Researcher: The target is an anti-sigma factor antagonist from Bacillota, or possibly one domain of it: MELKFLKRNRTLIITIDGEIDHHTCEILRGETERALEKMGGKNIVFRMGGVSFMDSSGIGAMIGRYKDIQRLGGKIAIAEANDRVGQIFLLSAMQSLIPSFPNIDLALEYVEGGKE

The starting design is a 67-residue minibinder: SVEKLMRRIKELIEEIAKELNKEERKKFFKKQRKAQKKYLRKNGLEGFEEELDDEFEEVEEEAEANQ

Co-folded model of the target and the binder:
Amino acid sequence: MELKFLKRNRTLIITIDGEIDHHTCEILRGETERALEKMGGKNIVFRMGGVSFMDSSGIGAMIGRYKDIQRLGGKIAIAEANDRVGQIFLLSAMQSLIPSFPNIDLALEYVEGGKE
Amino acid sequence: SVEKLMRRIKELIEEIAKELNKEERKKFFKKQRKAQKKYLRKNGLEGFEEELDDEFEEVEEEAEANQ
């Protein structure tokens, strides 16, 4: 699993490549916390186009990040999830907390534009 | 298989419960039950809705004991 971090305006964009499982999920939690502290931001967008597989531990990690961002008054979204990853999001009802968008531009519009 | 699907759903509920307090679980699991029942109906598995409800009750009981 590889992670890349980019800040745009008030949004931390986290690009994930590889698989999200119990082991890599813990790395994702730690690196995201570190990036929020060092780079700042109020919103998160997970760019999931490179994620080939995600298990239930990945859902827990996403909820944890949702709670962190909610405390900051920001929004969180995912972008570019494939059908397999999208199915686990559907089964978990994650879209009620963390909307999924087909591309990064729509996700950024959602998280940055919530206080029009 | 149905057995695999129900086990995966239980795992999802358990992982989510680890991140939520009691009030958050009440709110989120209401939405999650609705979404999962919709999934079962779409796949012709309506007969398993009661087992799904039992799984949510079991996970909530375990979460109360551990938190």

How does it sit on the target?

Modeller: The predictions find no reliable placement for it. All structures and binding effects here are computed from modelled interfaces, not measured.

Researcher: The first trial changes two positions in the binder's first helix. Would I16L+E19L tighten or loosen the grip on the target?

Modeller: Loosen it, by the prediction. The binder still has no dependable pose, so contacts cannot explain the loss.

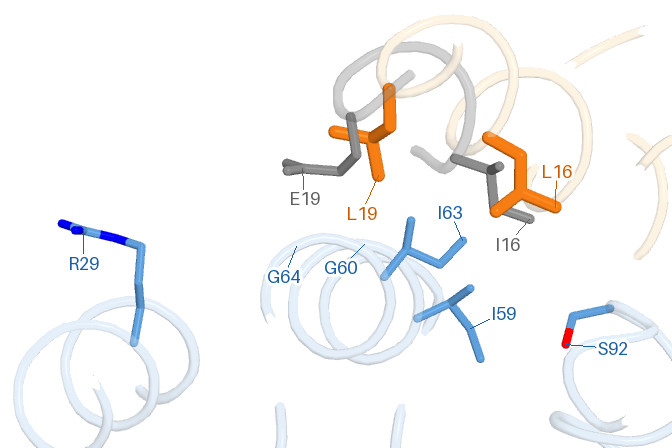
I16L+E19L, with old side chains in gray, new ones in orange, and target residues including I59, G60, I63 and S92 in blue. Throughout, dashed lines are the polar contacts of just the one model drawn; the discussion ignores those that don't recur across predictions.

Researcher: Is E19D+E24K, which shortens an acid in helix 1 and reverses a charge in helix 2, predicted to strengthen or weaken binding?

Modeller: Predicted to weaken it. Placement stays uncertain, and neither change can be blamed alone.

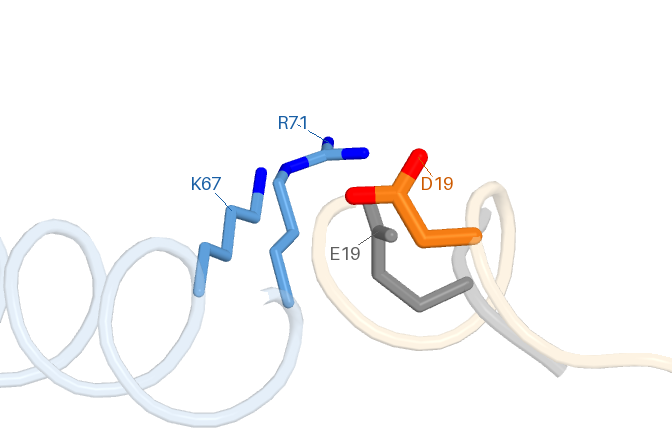
E19D near target K67 and R71, with the old binder laid onto the new pose.

Researcher: Tell me whether E23K, another charge reversal in helix 2, gains or loses affinity.

Modeller: Neither; predicted affinity is about the same, so the starting design stays. The lysine makes no consistent contact with the target, which may be why.

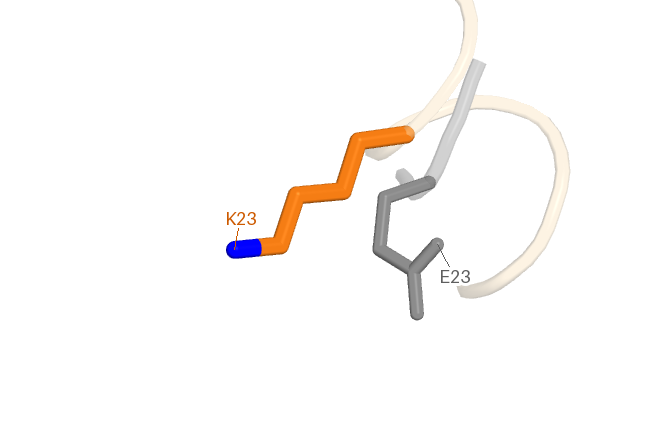
E23K, with no target residue close enough to draw.

Researcher: Would Q32K, adding a positive charge to helix 2, help or hurt the interaction?

Modeller: Hurt, as modelled. No trustworthy pose emerges to show why.

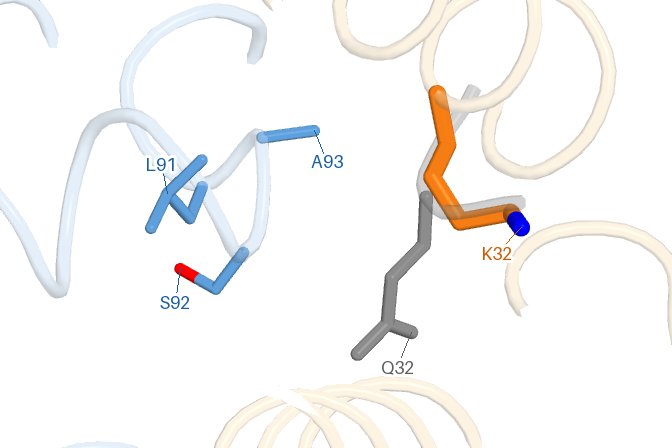
Q32K near target L91, S92 and A93.

Researcher: L20I+A35V puts beta-branched residues in a loop and in helix 2. Would it bind more weakly than the starting design, or more strongly?

Modeller: More weakly, the prediction says, again without a settled pose. Valine suits helices less well than alanine, but that is only a possible contributor.

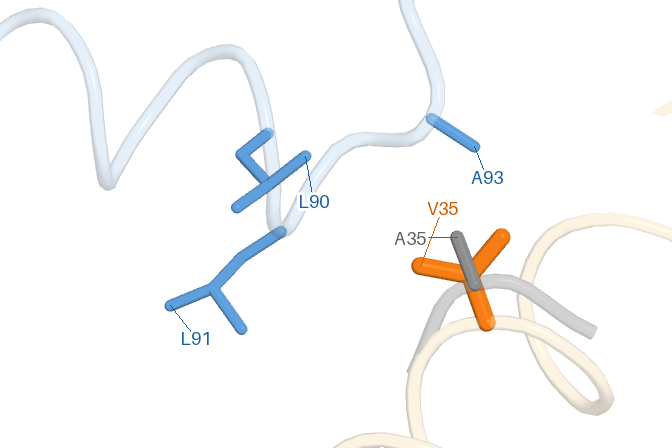
A35V near target L90, L91 and A93.

Researcher: Q32M replaces a polar amide in helix 2 with a flexible, nonpolar side chain. Should it be considered a downgrade?

Modeller: No, a large predicted upgrade, and it becomes the best design so far. The binder now takes a definite pose, with M32 against target S92. Methionine is probably easier to bury there than glutamine or lysine, whose tips prefer water.

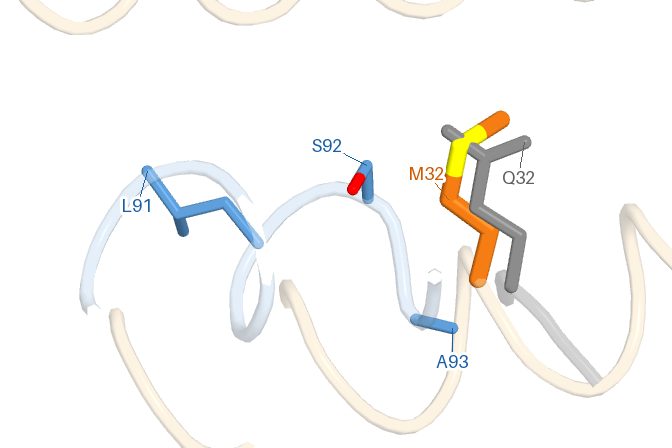
Q32M near target L91, S92 and A93.

Researcher: In that pose, binder E19 rests against target G60 and I63 and has a backbone hydrogen bond with target K67. Would E19A tighten or loosen the grip?

Modeller: It is predicted to loosen it greatly, and the pose becomes uncertain. Alanine is probably too short to replace glutamate's packing.

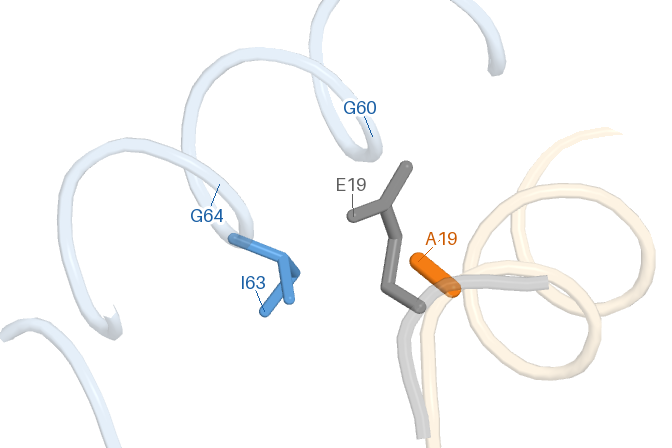
E19A near target G60, I63 and G64.

Researcher: Binder L12, in helix 1, nestles among target S56, I59, I88, L91 and S92. Is L12N predicted to strengthen or weaken binding?

Modeller: To weaken it sharply. Asparagine touches target S56 and hydrogen-bonds to target S92 but loses the hydrophobic partners, and binder I16 leaves that same S92. A hydrogen bond seems poor compensation for leaving a greasy pocket unfilled.

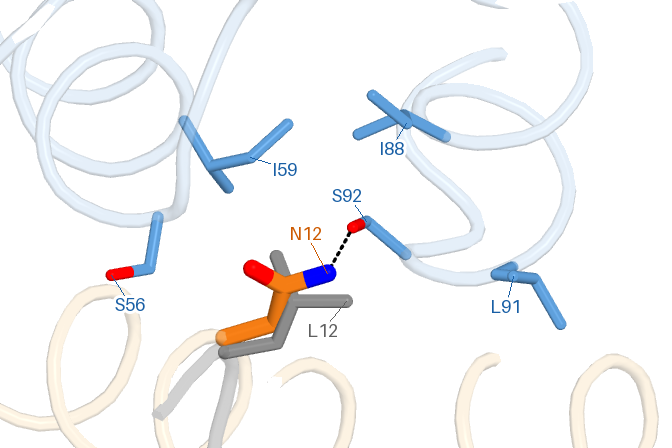
L12N among target S56, I59, I88, L91 and S92.

Researcher: Tell me whether L12A+E19F, at those same two contact positions, gains or loses affinity.

Modeller: It loses a great deal of predicted affinity, along with any clear placement. Alanine may leave the pocket empty and phenylalanine may fit poorly at 19, but their effects cannot be separated.

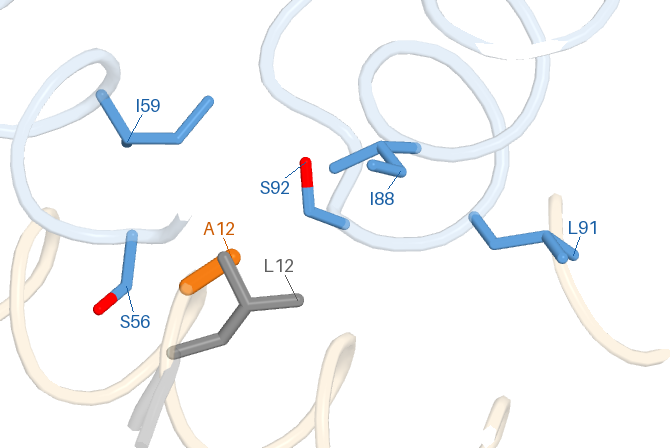
L12A among target S56, I59, I88, L91 and S92.

Researcher: Binder F28, in helix 2, lies against target A93 and L97, while F48 in the binder's third helix has no lasting target contact. Would F28M+F48Y help or hurt?

Modeller: Help, by the prediction, and both changes are carried forward. M28 keeps those partners and adds target M94, while binder K31 gains target S96. Y48 still has no regular contact. Flexible methionine may follow this surface better than a rigid ring, though the tyrosine could contribute indirectly.

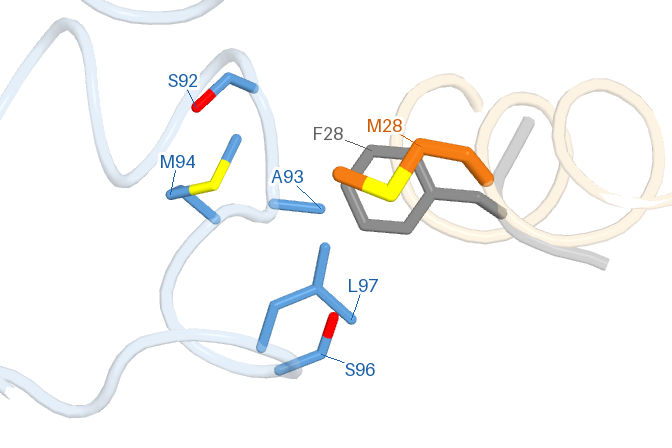
F28M near target A93, M94, S96 and L97.

Researcher: In helix 2, binder K31 and M32 touch target S96 and S92, respectively. Would K31R+M32Y bind more weakly than the best design so far, or more strongly?

Modeller: Far more weakly, as modelled, with no reliable pose left. Tyrosine may be too bulky for methionine's place, but arginine could share the blame.

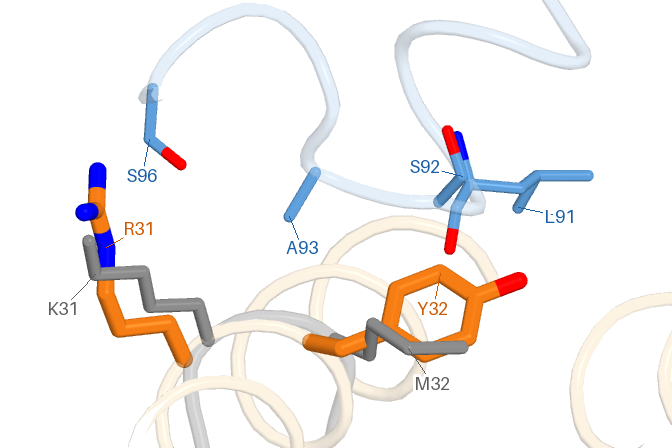
K31R+M32Y laid onto the earlier design's pose, near target L91, S92, A93 and S96.

Researcher: Binder L12 fills its pocket, and one turn along, I16 meets target I59, I63 and S92. Is L12F+I16L a downgrade?

Modeller: Yes, a large predicted downgrade. Both positions lose target S92 while keeping their other partners, and binder M28 loses target M94. Both replacements are hydrophobic, which suggests that shape matters here too.

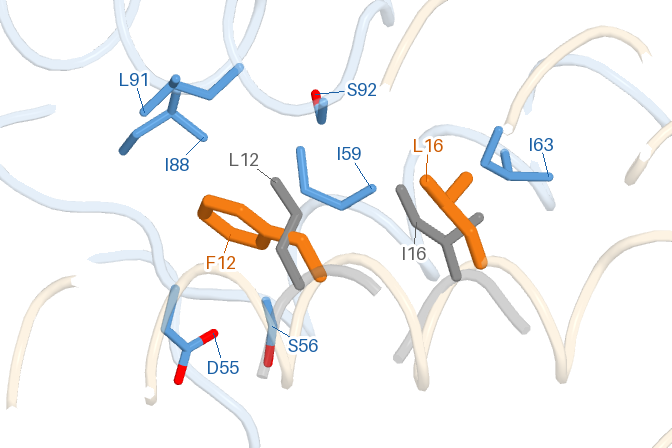
L12F+I16L near target S56, I59, I63, I88, L91 and S92.

Researcher: In helix 1, binder E14 has no stable target contact, while E15 lies against target S56 and S57. Would E14K+E15Q tighten or loosen the grip?

Modeller: Tighten it, in the prediction, so both join the best design so far. Q15 contacts target S56 and G60, binder I9 gains target L91, and binder I16 eases off target I63. Less negative charge may suit the region around target D55, though neither change is tested alone.

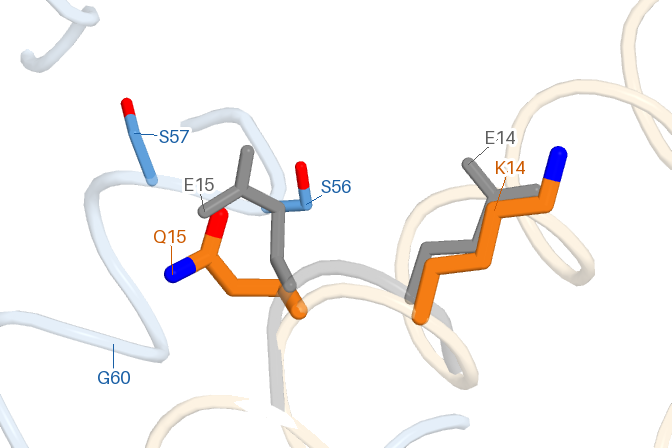
E14K+E15Q near target S56, S57 and G60.

Researcher: Also in helix 1, binder R8 hydrogen-bonds to target Q87, and I9 now leans on target L91. Is R8F+I9F predicted to strengthen or weaken binding?

Modeller: Neither; predicted binding stays about the same, and the pair is not kept. F8 meets target D55 and I88, and F9 keeps target L91. Binder L12 loses target I88, and binder Y39 trades its hydrogen bond with target Q87 for simple packing. New packing may roughly offset the lost hydrogen bonds.

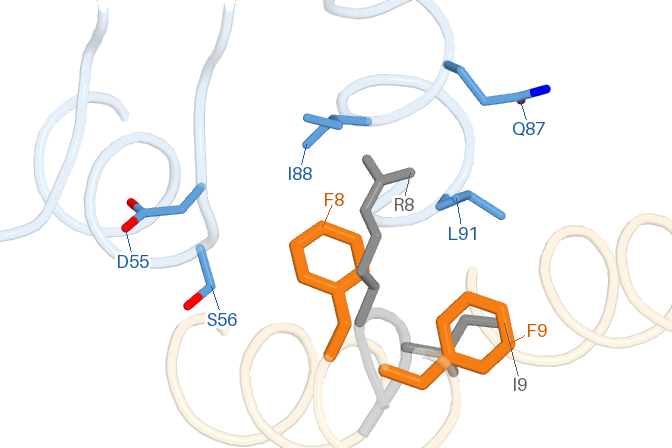
R8F+I9F near target D55, Q87, I88 and L91.

Researcher: Binder I16 now only grazes target I59 and I63. Does I16V gain or lose affinity?

Modeller: Neither; expected affinity is essentially unchanged, so isoleucine stays. Valine settles against target I63, while binder I9 loses target L91 and binder Q15 loses target G60. These shifts may cancel out.

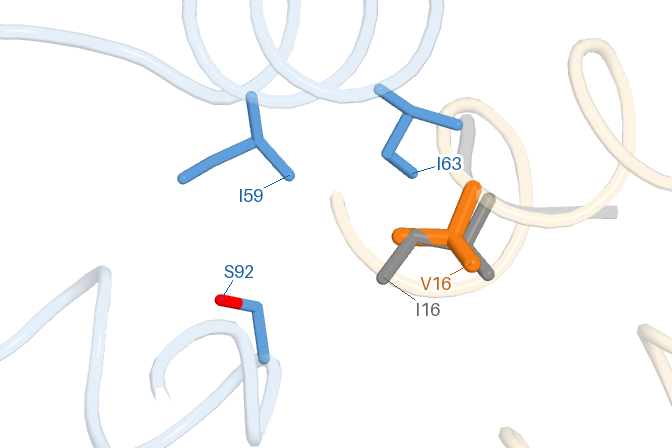
I16V near target I59, I63 and S92.

Researcher: With binder I9 on target L91 and binder M32 on target S92, would I9V+M32L help or hurt?

Modeller: Hurt badly, as computed. L32 still meets target S92, but V9 and binder Q36 lose their packing against target L91, and binder Q15 leaves target G60. Binder E11 and I16 pick up target S56 and I63, respectively. Poorer coverage of target L91 is a plausible cause, and either change could contribute.

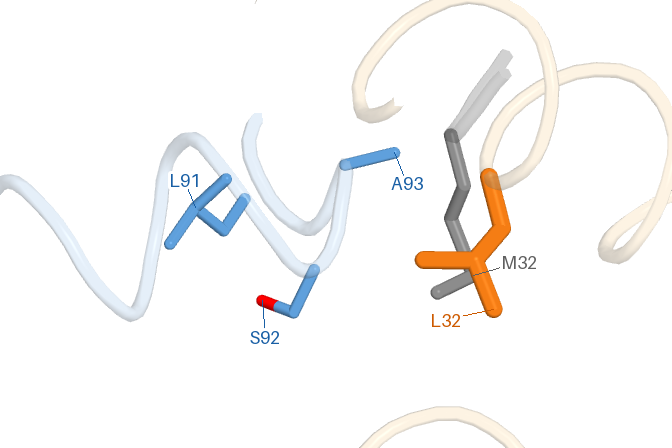
M32L near target L91, S92 and A93.

Researcher: I9Y+E11D alters that same partner of target L91, plus a helix 1 residue that just brushes target S56. Would it bind more weakly or more strongly?

Modeller: Much more weakly, by the prediction. Y9 still contacts target L91, and D11 still skims target S56. Binder I16 gains target I63, while binder Q15 loses target G60. These modest shifts do not explain so large a drop.

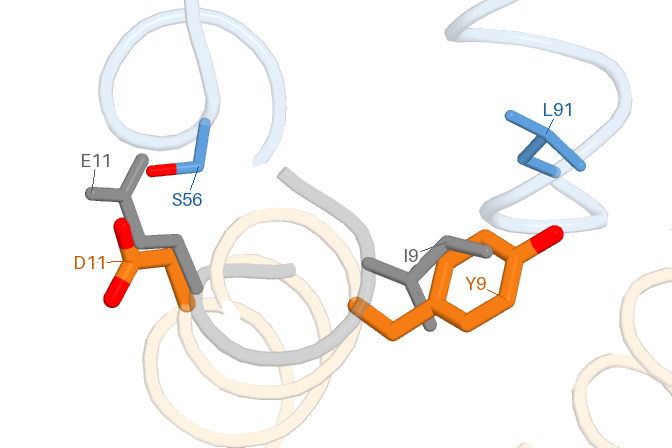
I9Y+E11D near target S56 and L91.

Researcher: Binder Y39, in helix 2, hydrogen-bonds to target Q87 and rests on target L91. Should Y39L count as a downgrade?

Modeller: Yes, a predicted downgrade. Leucine keeps target L91 but cannot make the hydrogen bond. Binder R8, I9 and Q15 also lose target Q87, L91 and G60, respectively, though binder I16 gains target I63. Tyrosine's ring and hydroxyl together may steady this end of the interface.

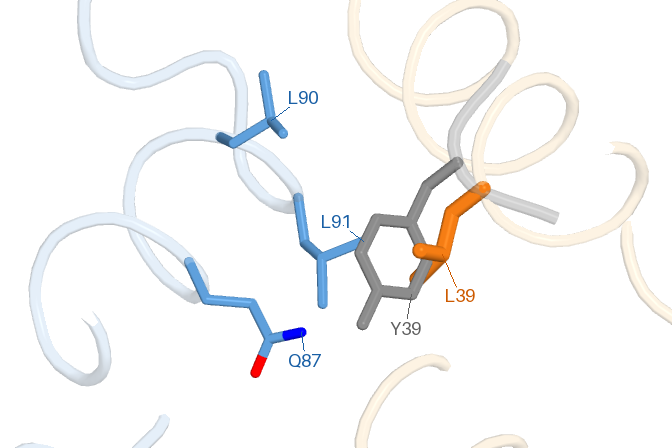
Y39L near target Q87, L90 and L91.

Researcher: Which design comes out best overall?

Modeller: The one carrying E14K+E15Q+F28M+Q32M+F48Y. It has a confidently modelled interface and is predicted to bind far better than the start: SVEKLMRRIKELIKQIAKELNKEERKKMFKKMRKAQKKYLRKNGLEGYEEELDDEFEEVEEEAEANQ

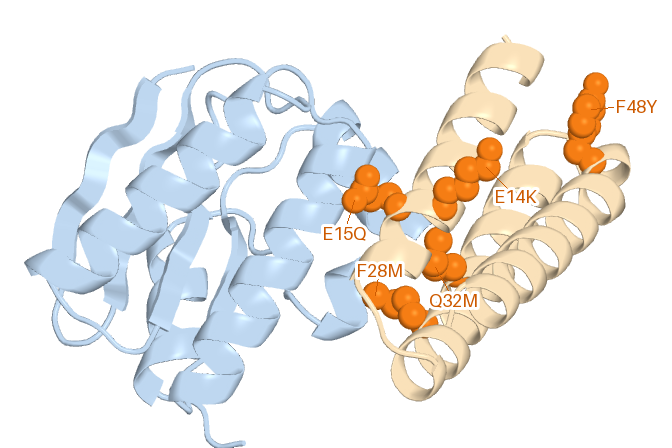
The whole final complex, with the target pale blue, the binder pale orange, and side chains that differ from the start as orange spheres.

Researcher: What does this target want from a binder?

Modeller: The predictions favor two helices presenting well-fitted nonpolar side chains. Leucine at binder position 12 fills the pocket lined by target I59, I88 and L91, and methionine at 32, the one change that brings a large gain alone, covers target S92. Binder I9, Q36 and Y39 surround target L91, with Q36 also hydrogen-bonding to its backbone. Binder M28 on target A93 and L97, and binder Q15 on target S56 and G60, are favored too, though each arrives as half of a pair.

Around that core, the favored design uses long polar side chains. Binder R8 and Y39 hydrogen-bond to target Q87, binder E19 spans target G60 and I63, binder K31 meets target S96, and binder E24 forms a salt bridge with target K67.

The predictions argue against asparagine at binder position 12, alanine at 19, lysine at 32 and leucine at 39. Paired changes also caution against resizing 12 or replacing M32 with leucine or tyrosine, so hydrophobicity alone seems insufficient without a matching shape.